# Mutating a nanobody against the PDZ domain of PDZ and LIM domain protein 5

The target is the PDZ domain of human PDZ and LIM domain protein 5: SNYSVSLVGPAPWGFRLQGGKDFNMPLTISSLKDGGKAAQANVRIGDVVLSIDGINAQGMTHLEAQNKIKGCTGSLNMTLQRAS

The starting nanobody, numbered sequentially rather than by an antibody scheme, is: EVQLVESGGGVVQPGRSLRLSCAASGFTIRDSLMHWVRQAPGKGLEWIGNIEKGGPILYNPSLKSLVTISRDDSTNTLYLQMNSLRAEDTAIYYCARTELDDDDSFLSGLPTYWGKGTLVTVSS

Predicted starting complex, target first:
Amino acid sequence: SNYSVSLVGPAPWGFRLQGGKDFNMPLTISSLKDGGKAAQANVRIGDVVLSIDGINAQGMTHLEAQNKIKGCTGSLNMTLQRAS
Amino acid sequence: EVQLVESGGGVVQPGRSLRLSCAASGFTIRDSLMHWVRQAPGKGLEWIGNIEKGGPILYNPSLKSLVTISRDDSTNTLYLQMNSLRAEDTAIYYCARTELDDDDSFLSGLPTYWGKGTLVTVSS
């Protein structure tokens, strides 16, 4: 199922990404820092990132997604798909 | 002096299984983020999956039913088991490592070092 999170800035956000269009794999949360912002917001390893600050992430390369997230200063808003 | 040496590639008939190995040196595979990535002729890269200390093994959803990643910490070796191989699985298969930085790099799992790859040809 899909859900949204809003992480209060500043970085770091407490997660690592894998995948992207350039790897023929959905952008996926691959790691969470214990006690980090993403973990506290109940983001889980394996969740797929659908949007970053309202921008569709499914067509982004890995670097495009990384750069979009790095451009977020006050908050990071994402929609995600929970792995069932 | 990080080295990743893939082996186990070759020509295989459709429907068969194959296990690839990646012998690692210069670092401890257990403490690293390790990946398998492949590239079919004329195609872009395709991330197969990864394994990290303390985390689950993650797979590309499109390949999850076909592959299994494992590692042997005692021999510092990463494995990729592939089953029910098809012609479309013909590719160069790479072992790759992401060097884990201090806290500021939790954003990216992009591989930072790549092996030379091993060719798998599935002949129909």
């Amino acid at each position: 199922s899909n859900y949204s999170v809003s992480l209060v800035g500043p970085a770091p956000w407490g997660f690592r990404l894998q995948g992207g269009k350039d790897f023929n794999m959905p952008l996926t949360i691959s790691s969470l820092k214990d006690g980090g912002k993403a973990a506290q917001a109940n983001v889980r390893i394996g969740d797929v990132v659908l949007s970053i600050d309202g921008i569709n992430a499914q067509g982004m390369t890995h670097l495009e997604a990384q750069n979009k997230i790095k451009g977020c200063t006050g908050s990071l808003n994402m929609t995600l798909q929970r792995a069932s | 002096e990080v080295q990743l040496v893939e082996s186990g590639g070759g020509v295989v008939q459709p429907g068969r299984s194959l296990r690839l190995s990646c012998a690692a040196s210069g670092f401890t595979i257990r403490d690293s983020l390790m990946h398998w990535v492949r590239q079919a002729p004329g195609k872009g890269l395709e991330w197969i999956g990864n394994i990290e200390k303390g985390g689950p093994i993650l797979y590309n959803p499109s390949l999850k039913s076909l592959v299994t990643i494992s590692r042997d910490d005692s021999t510092n070796t990463l494995y990729l088991q592939m089953n029910s191989l098809r012609a479309e699985d013909t590719a160069i298969y790479y072992c790759a490592r992401t060097e884990l930085d201090d806290d500021d790099s939790f954003l990216s799992g992009l591989p930072t070092y790549w092996g030379k790859g091993t060719l798998v040809t599935v002949s129909s």

All structures and binding outcomes here are computed predictions, not measurements.

Mutant 1. In L33T/H35Y/L107W/L110Q, the outgoing CDR1 residues only graze the target. In CDR3, Leu107 nestles among target Phe15, Gln66, Ile69 and Lys70, and Leu110 against target Phe23 and His62. Modeling suggests that the binder loses much of its affinity. No reliable binding pose emerges. Tryptophan may be too bulky or glutamine too polar, but the four effects cannot be separated.

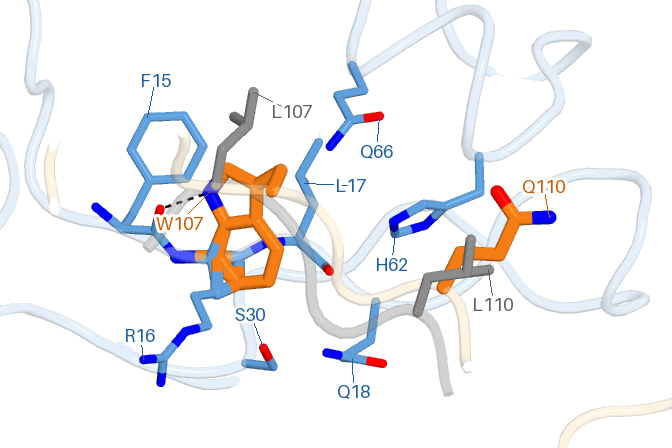
L107W/L110Q near target Phe15, His62 and Gln66, with old side chains gray, new ones orange and target residues blue. Only one of the repeated predictions is pictured each time, with dashes for its possible hydrogen bonds; the description keeps to bonds found in a majority of the models.

Mutant 2. G109M replaces a CDR3 glycine whose backbone hydrogen-bonds to that of target Leu17. With this mutation, predicted binding is far poorer. The nanobody cannot be placed with confidence, perhaps because a long, nonpolar side chain fits badly beside this target strand.

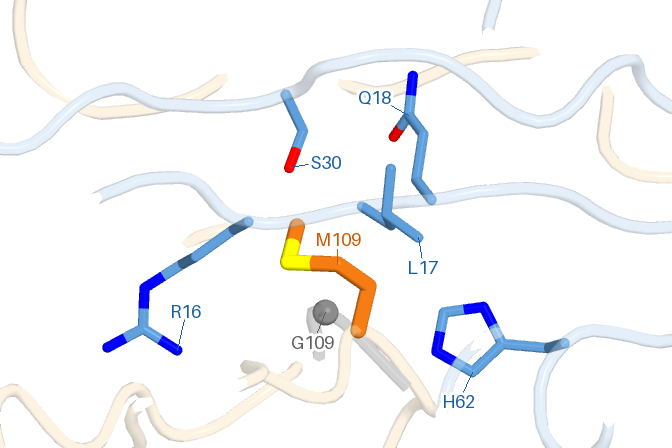
G109M beside target Arg16, Leu17 and Gln18.

Mutant 3. N50T/G55R/S105D/G109D changes the same glycine and three peripheral residues: Asn50 brushes target Gln18 and Ser30, Gly55 has no lasting contact, and Ser105 grazes target Arg16. Against the starting design, this mutant ranks far higher for predicted binding and becomes the incumbent. Asp109 keeps the backbone bond, forms a salt bridge with target Arg16 and hydrogen-bonds to target Gln18 and Ser30. Thr50 also bonds to that glutamine, Arg55 reaches target Ser30 and Ser31, and Asp105 hardly engages. The polar network plausibly helps, though this mutant alone cannot assign credit.

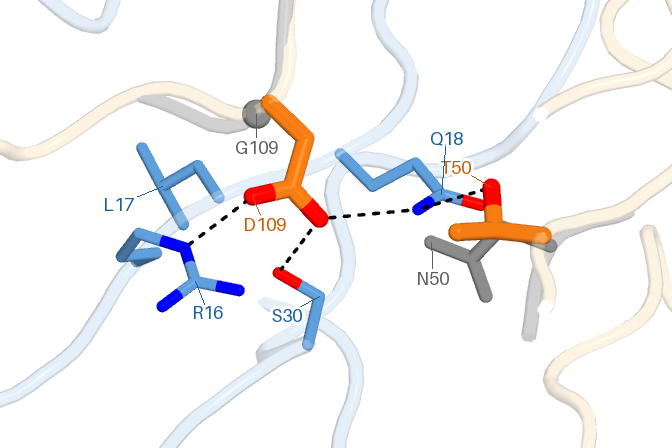
G109D/N50T with target Arg16, Leu17, Gln18 and Ser30.

Mutant 4. R55G removes the new CDR2 arginine, which hydrogen-bonds to target Ser31 and the Ser30 backbone but lies near target Arg16. Modeling suggests a slight gain in affinity, and the reversion is kept. Gly55 makes no stable contact, so relief from charge repulsion may outweigh the lost bonds.

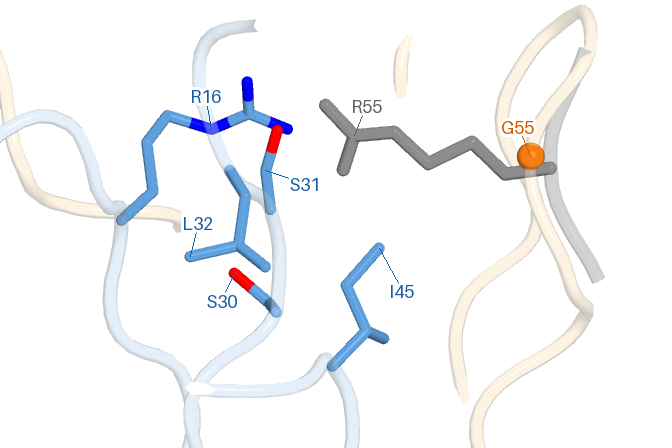
R55G near target Arg16, Ser30 and Ser31.

Mutant 5. L33Y/D109F replaces Leu33, which skims target Arg16, and Asp109, which pairs with that arginine. If both changes are made, binding is expected to be far poorer. Tyr33 remains marginal. Phe109 keeps the backbone bond and rests against target Arg16 and Ser30, but its ring cannot supply the aspartate's salt bridge or hydrogen bonds, a possible source of the pair's cost.

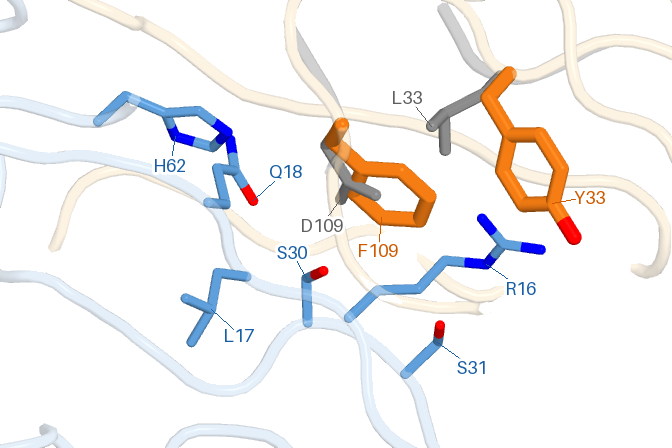
D109F/L33Y with target Arg16, Gln18 and Ser30.

Mutant 6. L107V shortens the leucine lying against Gln66, Ile69 and Lys70 of the target's helix. The mutant ranks about level with the incumbent for predicted binding and is not adopted. Val107 retains Gln66 and a backbone bond to target Leu17, suggesting that leucine's full reach is dispensable.

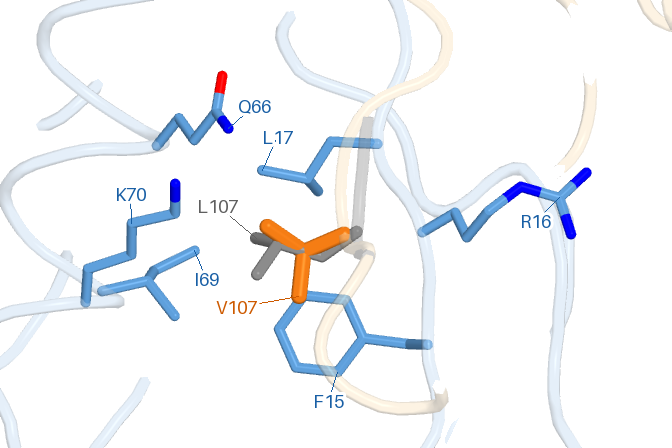
L107V with target Leu17, Gln66, Ile69 and Lys70.

Mutant 7. P56L/D104T alters CDR2's Pro56, which touches target Ile45, and CDR3's Asp104, which touches target Pro12 and salt-bridges to target Lys33. Modeling suggests that the binder gains a little affinity, so both mutations carry forward. Leu56 still meets Ile45, Thr104 has no steady partner, and binder Leu58 picks up target Met25 and Thr28. Better CDR2 packing may more than cover the missing salt bridge.

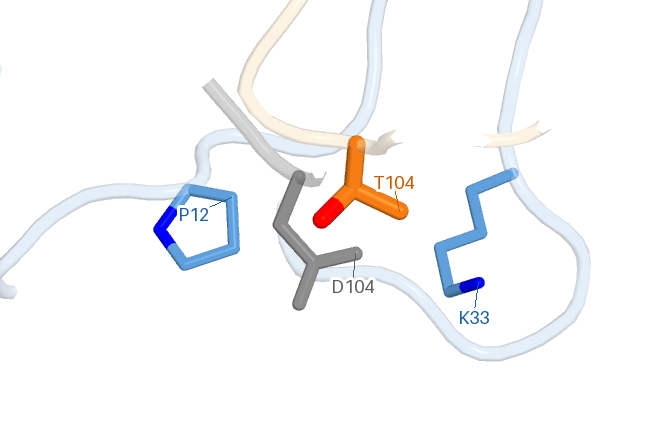
D104T near target Pro12 and Lys33.

Mutant 8. T50N reverts the CDR2 threonine that both hydrogen-bonds to target Gln18 and presses against it. With asparagine back, binding is expected to be much poorer. Asn50 keeps a hydrogen bond but not the packing, and binder Asp109 loses its own bond to Gln18. The compact, branched threonine seems to help both residues share that glutamine.

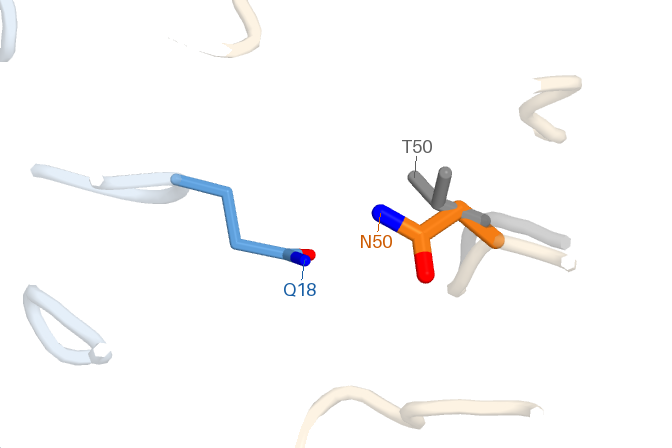
T50N beside target Gln18.

Mutant 9. T104D/L110Y replaces the unengaged Thr104, along with Leu110, which sits against target Phe23 and His62. Compared with the incumbent, it ranks far lower for predicted binding. Asp104 regains its salt bridge and Tyr110 additionally reaches target Leu63, but binder Thr50 and Leu56 lose packing. Since earlier incumbents tolerate Asp104, the likelier culprit is the larger tyrosine shifting the interface.

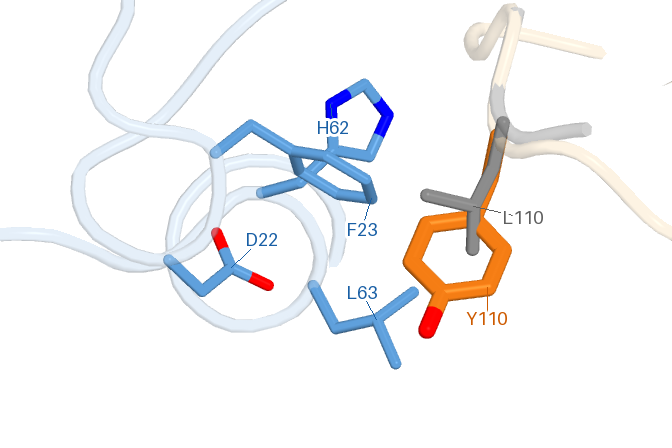
L110Y with target Phe23, His62 and Leu63.

Mutant 10. T104L puts a hydrophobic residue where threonine has no lasting contact. In the model, the binder roughly retains its affinity, and the incumbent stays. Leu104 touches target Gly14, Arg16, Ser31, Leu32 and Lys33, yet these contacts bring no evident benefit.

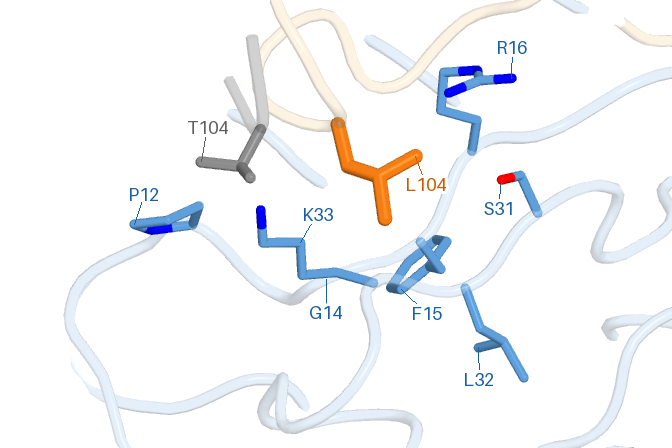
T104L with target Gly14, Arg16, Leu32 and Lys33.

Mutant 11. D109G removes the side chain that links target Arg16, Gln18 and Ser30. If it goes, predicted binding is far poorer. Gly109 holds only the backbone bond to target Leu17. This single reversion isolates the aspartate's importance, which probably comes from its salt bridge and hydrogen bonds.

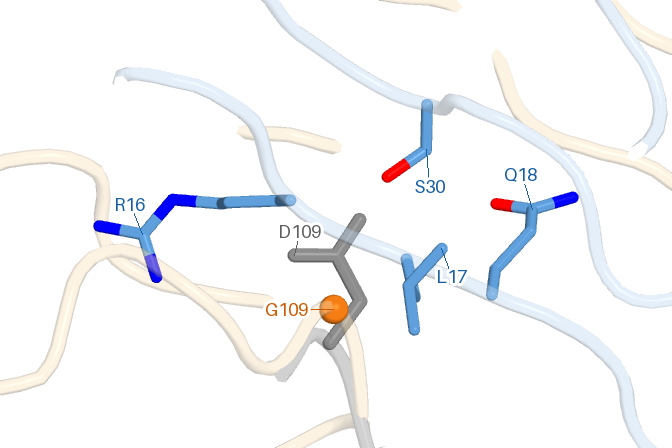
D109G with target Arg16, Leu17, Gln18 and Ser30.

Mutant 12. S108N enlarges a CDR3 serine that touches and hydrogen-bonds to target His62. Set against the incumbent, the mutant ranks much lower for computed binding. Asn108 loses the histidine and instead makes a backbone hydrogen bond to target Arg16, while framework Leu45 slips off target Phe23. The extra bulk may push the loop out of position.

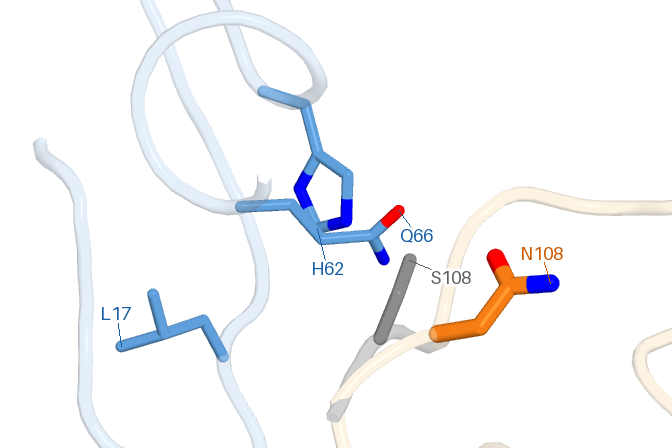
S108N near target Leu17, His62 and Gln66.

Mutant 13. T50N/L56S swaps the binder residues resting on target Gln18 and Ile45, respectively. Modeling suggests a large loss of affinity. Asn50 only brushes its partner, and Ser56 has none. T50N is already costly alone, so the serine's share is unclear.

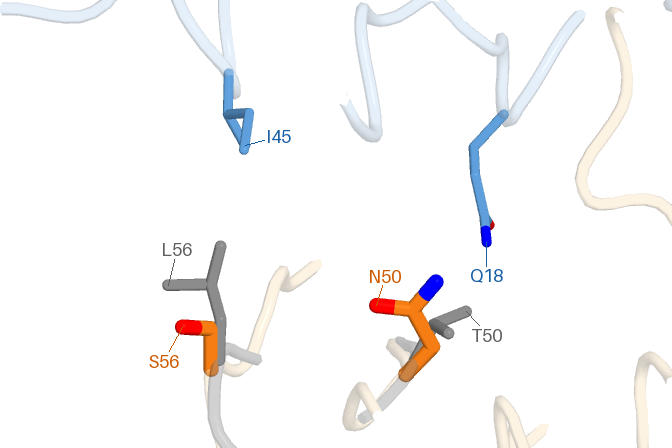
T50N/L56S with target Gln18 and Ile45.

Mutant 14. D109Q trades the aspartate bound to target Arg16, Gln18 and Ser30 for a longer, neutral amide. With this swap, binding is expected to be far poorer. Gln109 hydrogen-bonds to target Ser30 and Ser31 but lacks the salt bridge and the Gln18 bond. Polarity alone appears insufficient without aspartate's charge and short reach.

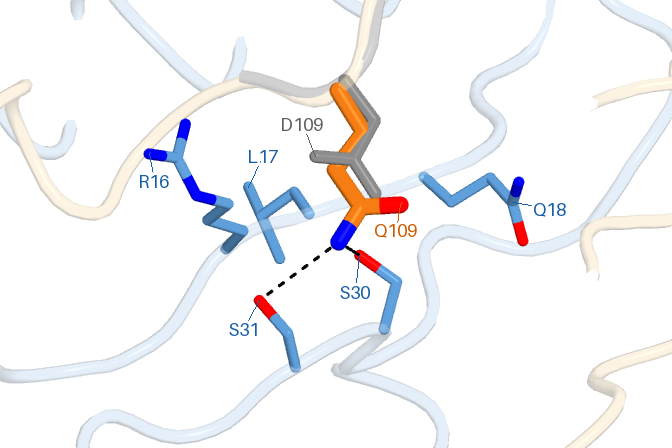
D109Q with target Arg16, Gln18, Ser30 and Ser31.

Mutant 15. T50N/F106D changes the threonine on target Gln18 and CDR3's Phe106, which has no stable target contact in the incumbent. The pair ranks far below the incumbent for predicted binding. Asp106 forms a salt bridge with target Arg16, but binder Asp109 again loses its bond to Gln18. The added charge pair apparently cannot make up for T50N.

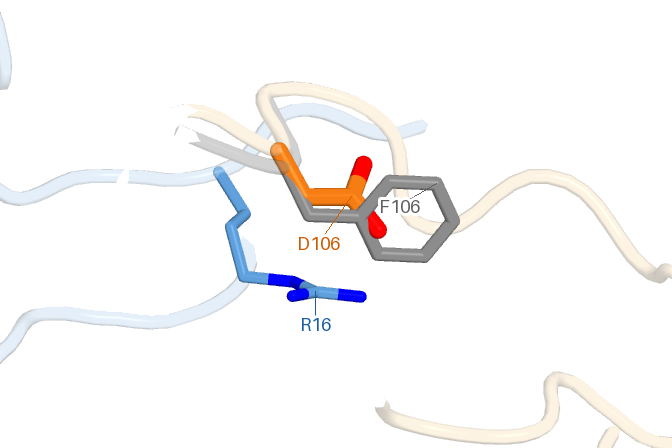
F106D beside target Arg16.

Mutant 16. F106K replaces that same unengaged phenylalanine on its own. Modeling suggests that the binder loses affinity. Lys106 lies against target Arg16 and makes a backbone hydrogen bond to it, but the neighboring positive charges probably repel.

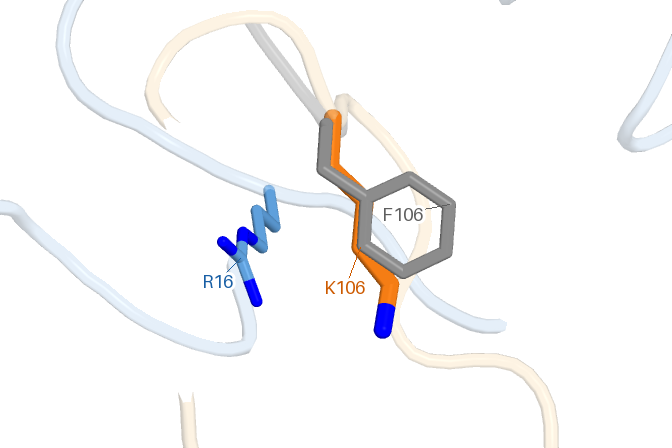
F106K beside target Arg16.

The best design overall is mutant 7, which carries N50T/P56L/D104T/S105D/G109D relative to the start and is predicted to bind far better, with a confidently modeled interface: EVQLVESGGGVVQPGRSLRLSCAASGFTIRDSLMHWVRQAPGKGLEWIGTIEKGGLILYNPSLKSLVTISRDDSTNTLYLQMNSLRAEDTAIYYCARTELDDDTDFLSDLPTYWGKGTLVTVSS

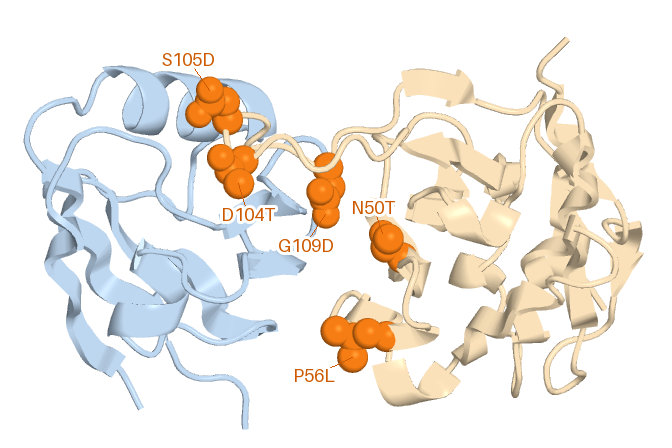
The final complex, with the target pale blue, the binder pale orange and side chains that differ from the start as orange spheres.

The predictions favor a binder that lays CDR3 residues 107 to 110 between the target's strand and helix, with backbone bonds to target Leu17. The clearest preferences are a short, acidic Asp109 facing target Arg16, Gln18 and Ser30, and a compact Thr50 sharing that glutamine. Binder position 108 favors a small serine against target His62, position 107 accepts leucine or valine, and leucine suits 110, though its replacements appear only in combinations.

Around this core, binder Leu56 covers target Ile45, and binder Leu58 spans target Gln18, Met25, Thr28 and Ser30. Framework Leu45, Glu46, Trp47, Asn60 and Pro61, none of them mutated, hold the target stretch from Phe23 to Pro26. Binder position 104 is permissive, and Asp105's contribution is never isolated.

The predictions argue against positive charge near target Arg16 from binder positions 55 or 106, asparagine at 50 or 108, neutral residues at 109 and, more tentatively, large aromatics at 107 or 110. They favor preserving the polar network on the target's strands over adding contacts at the edge.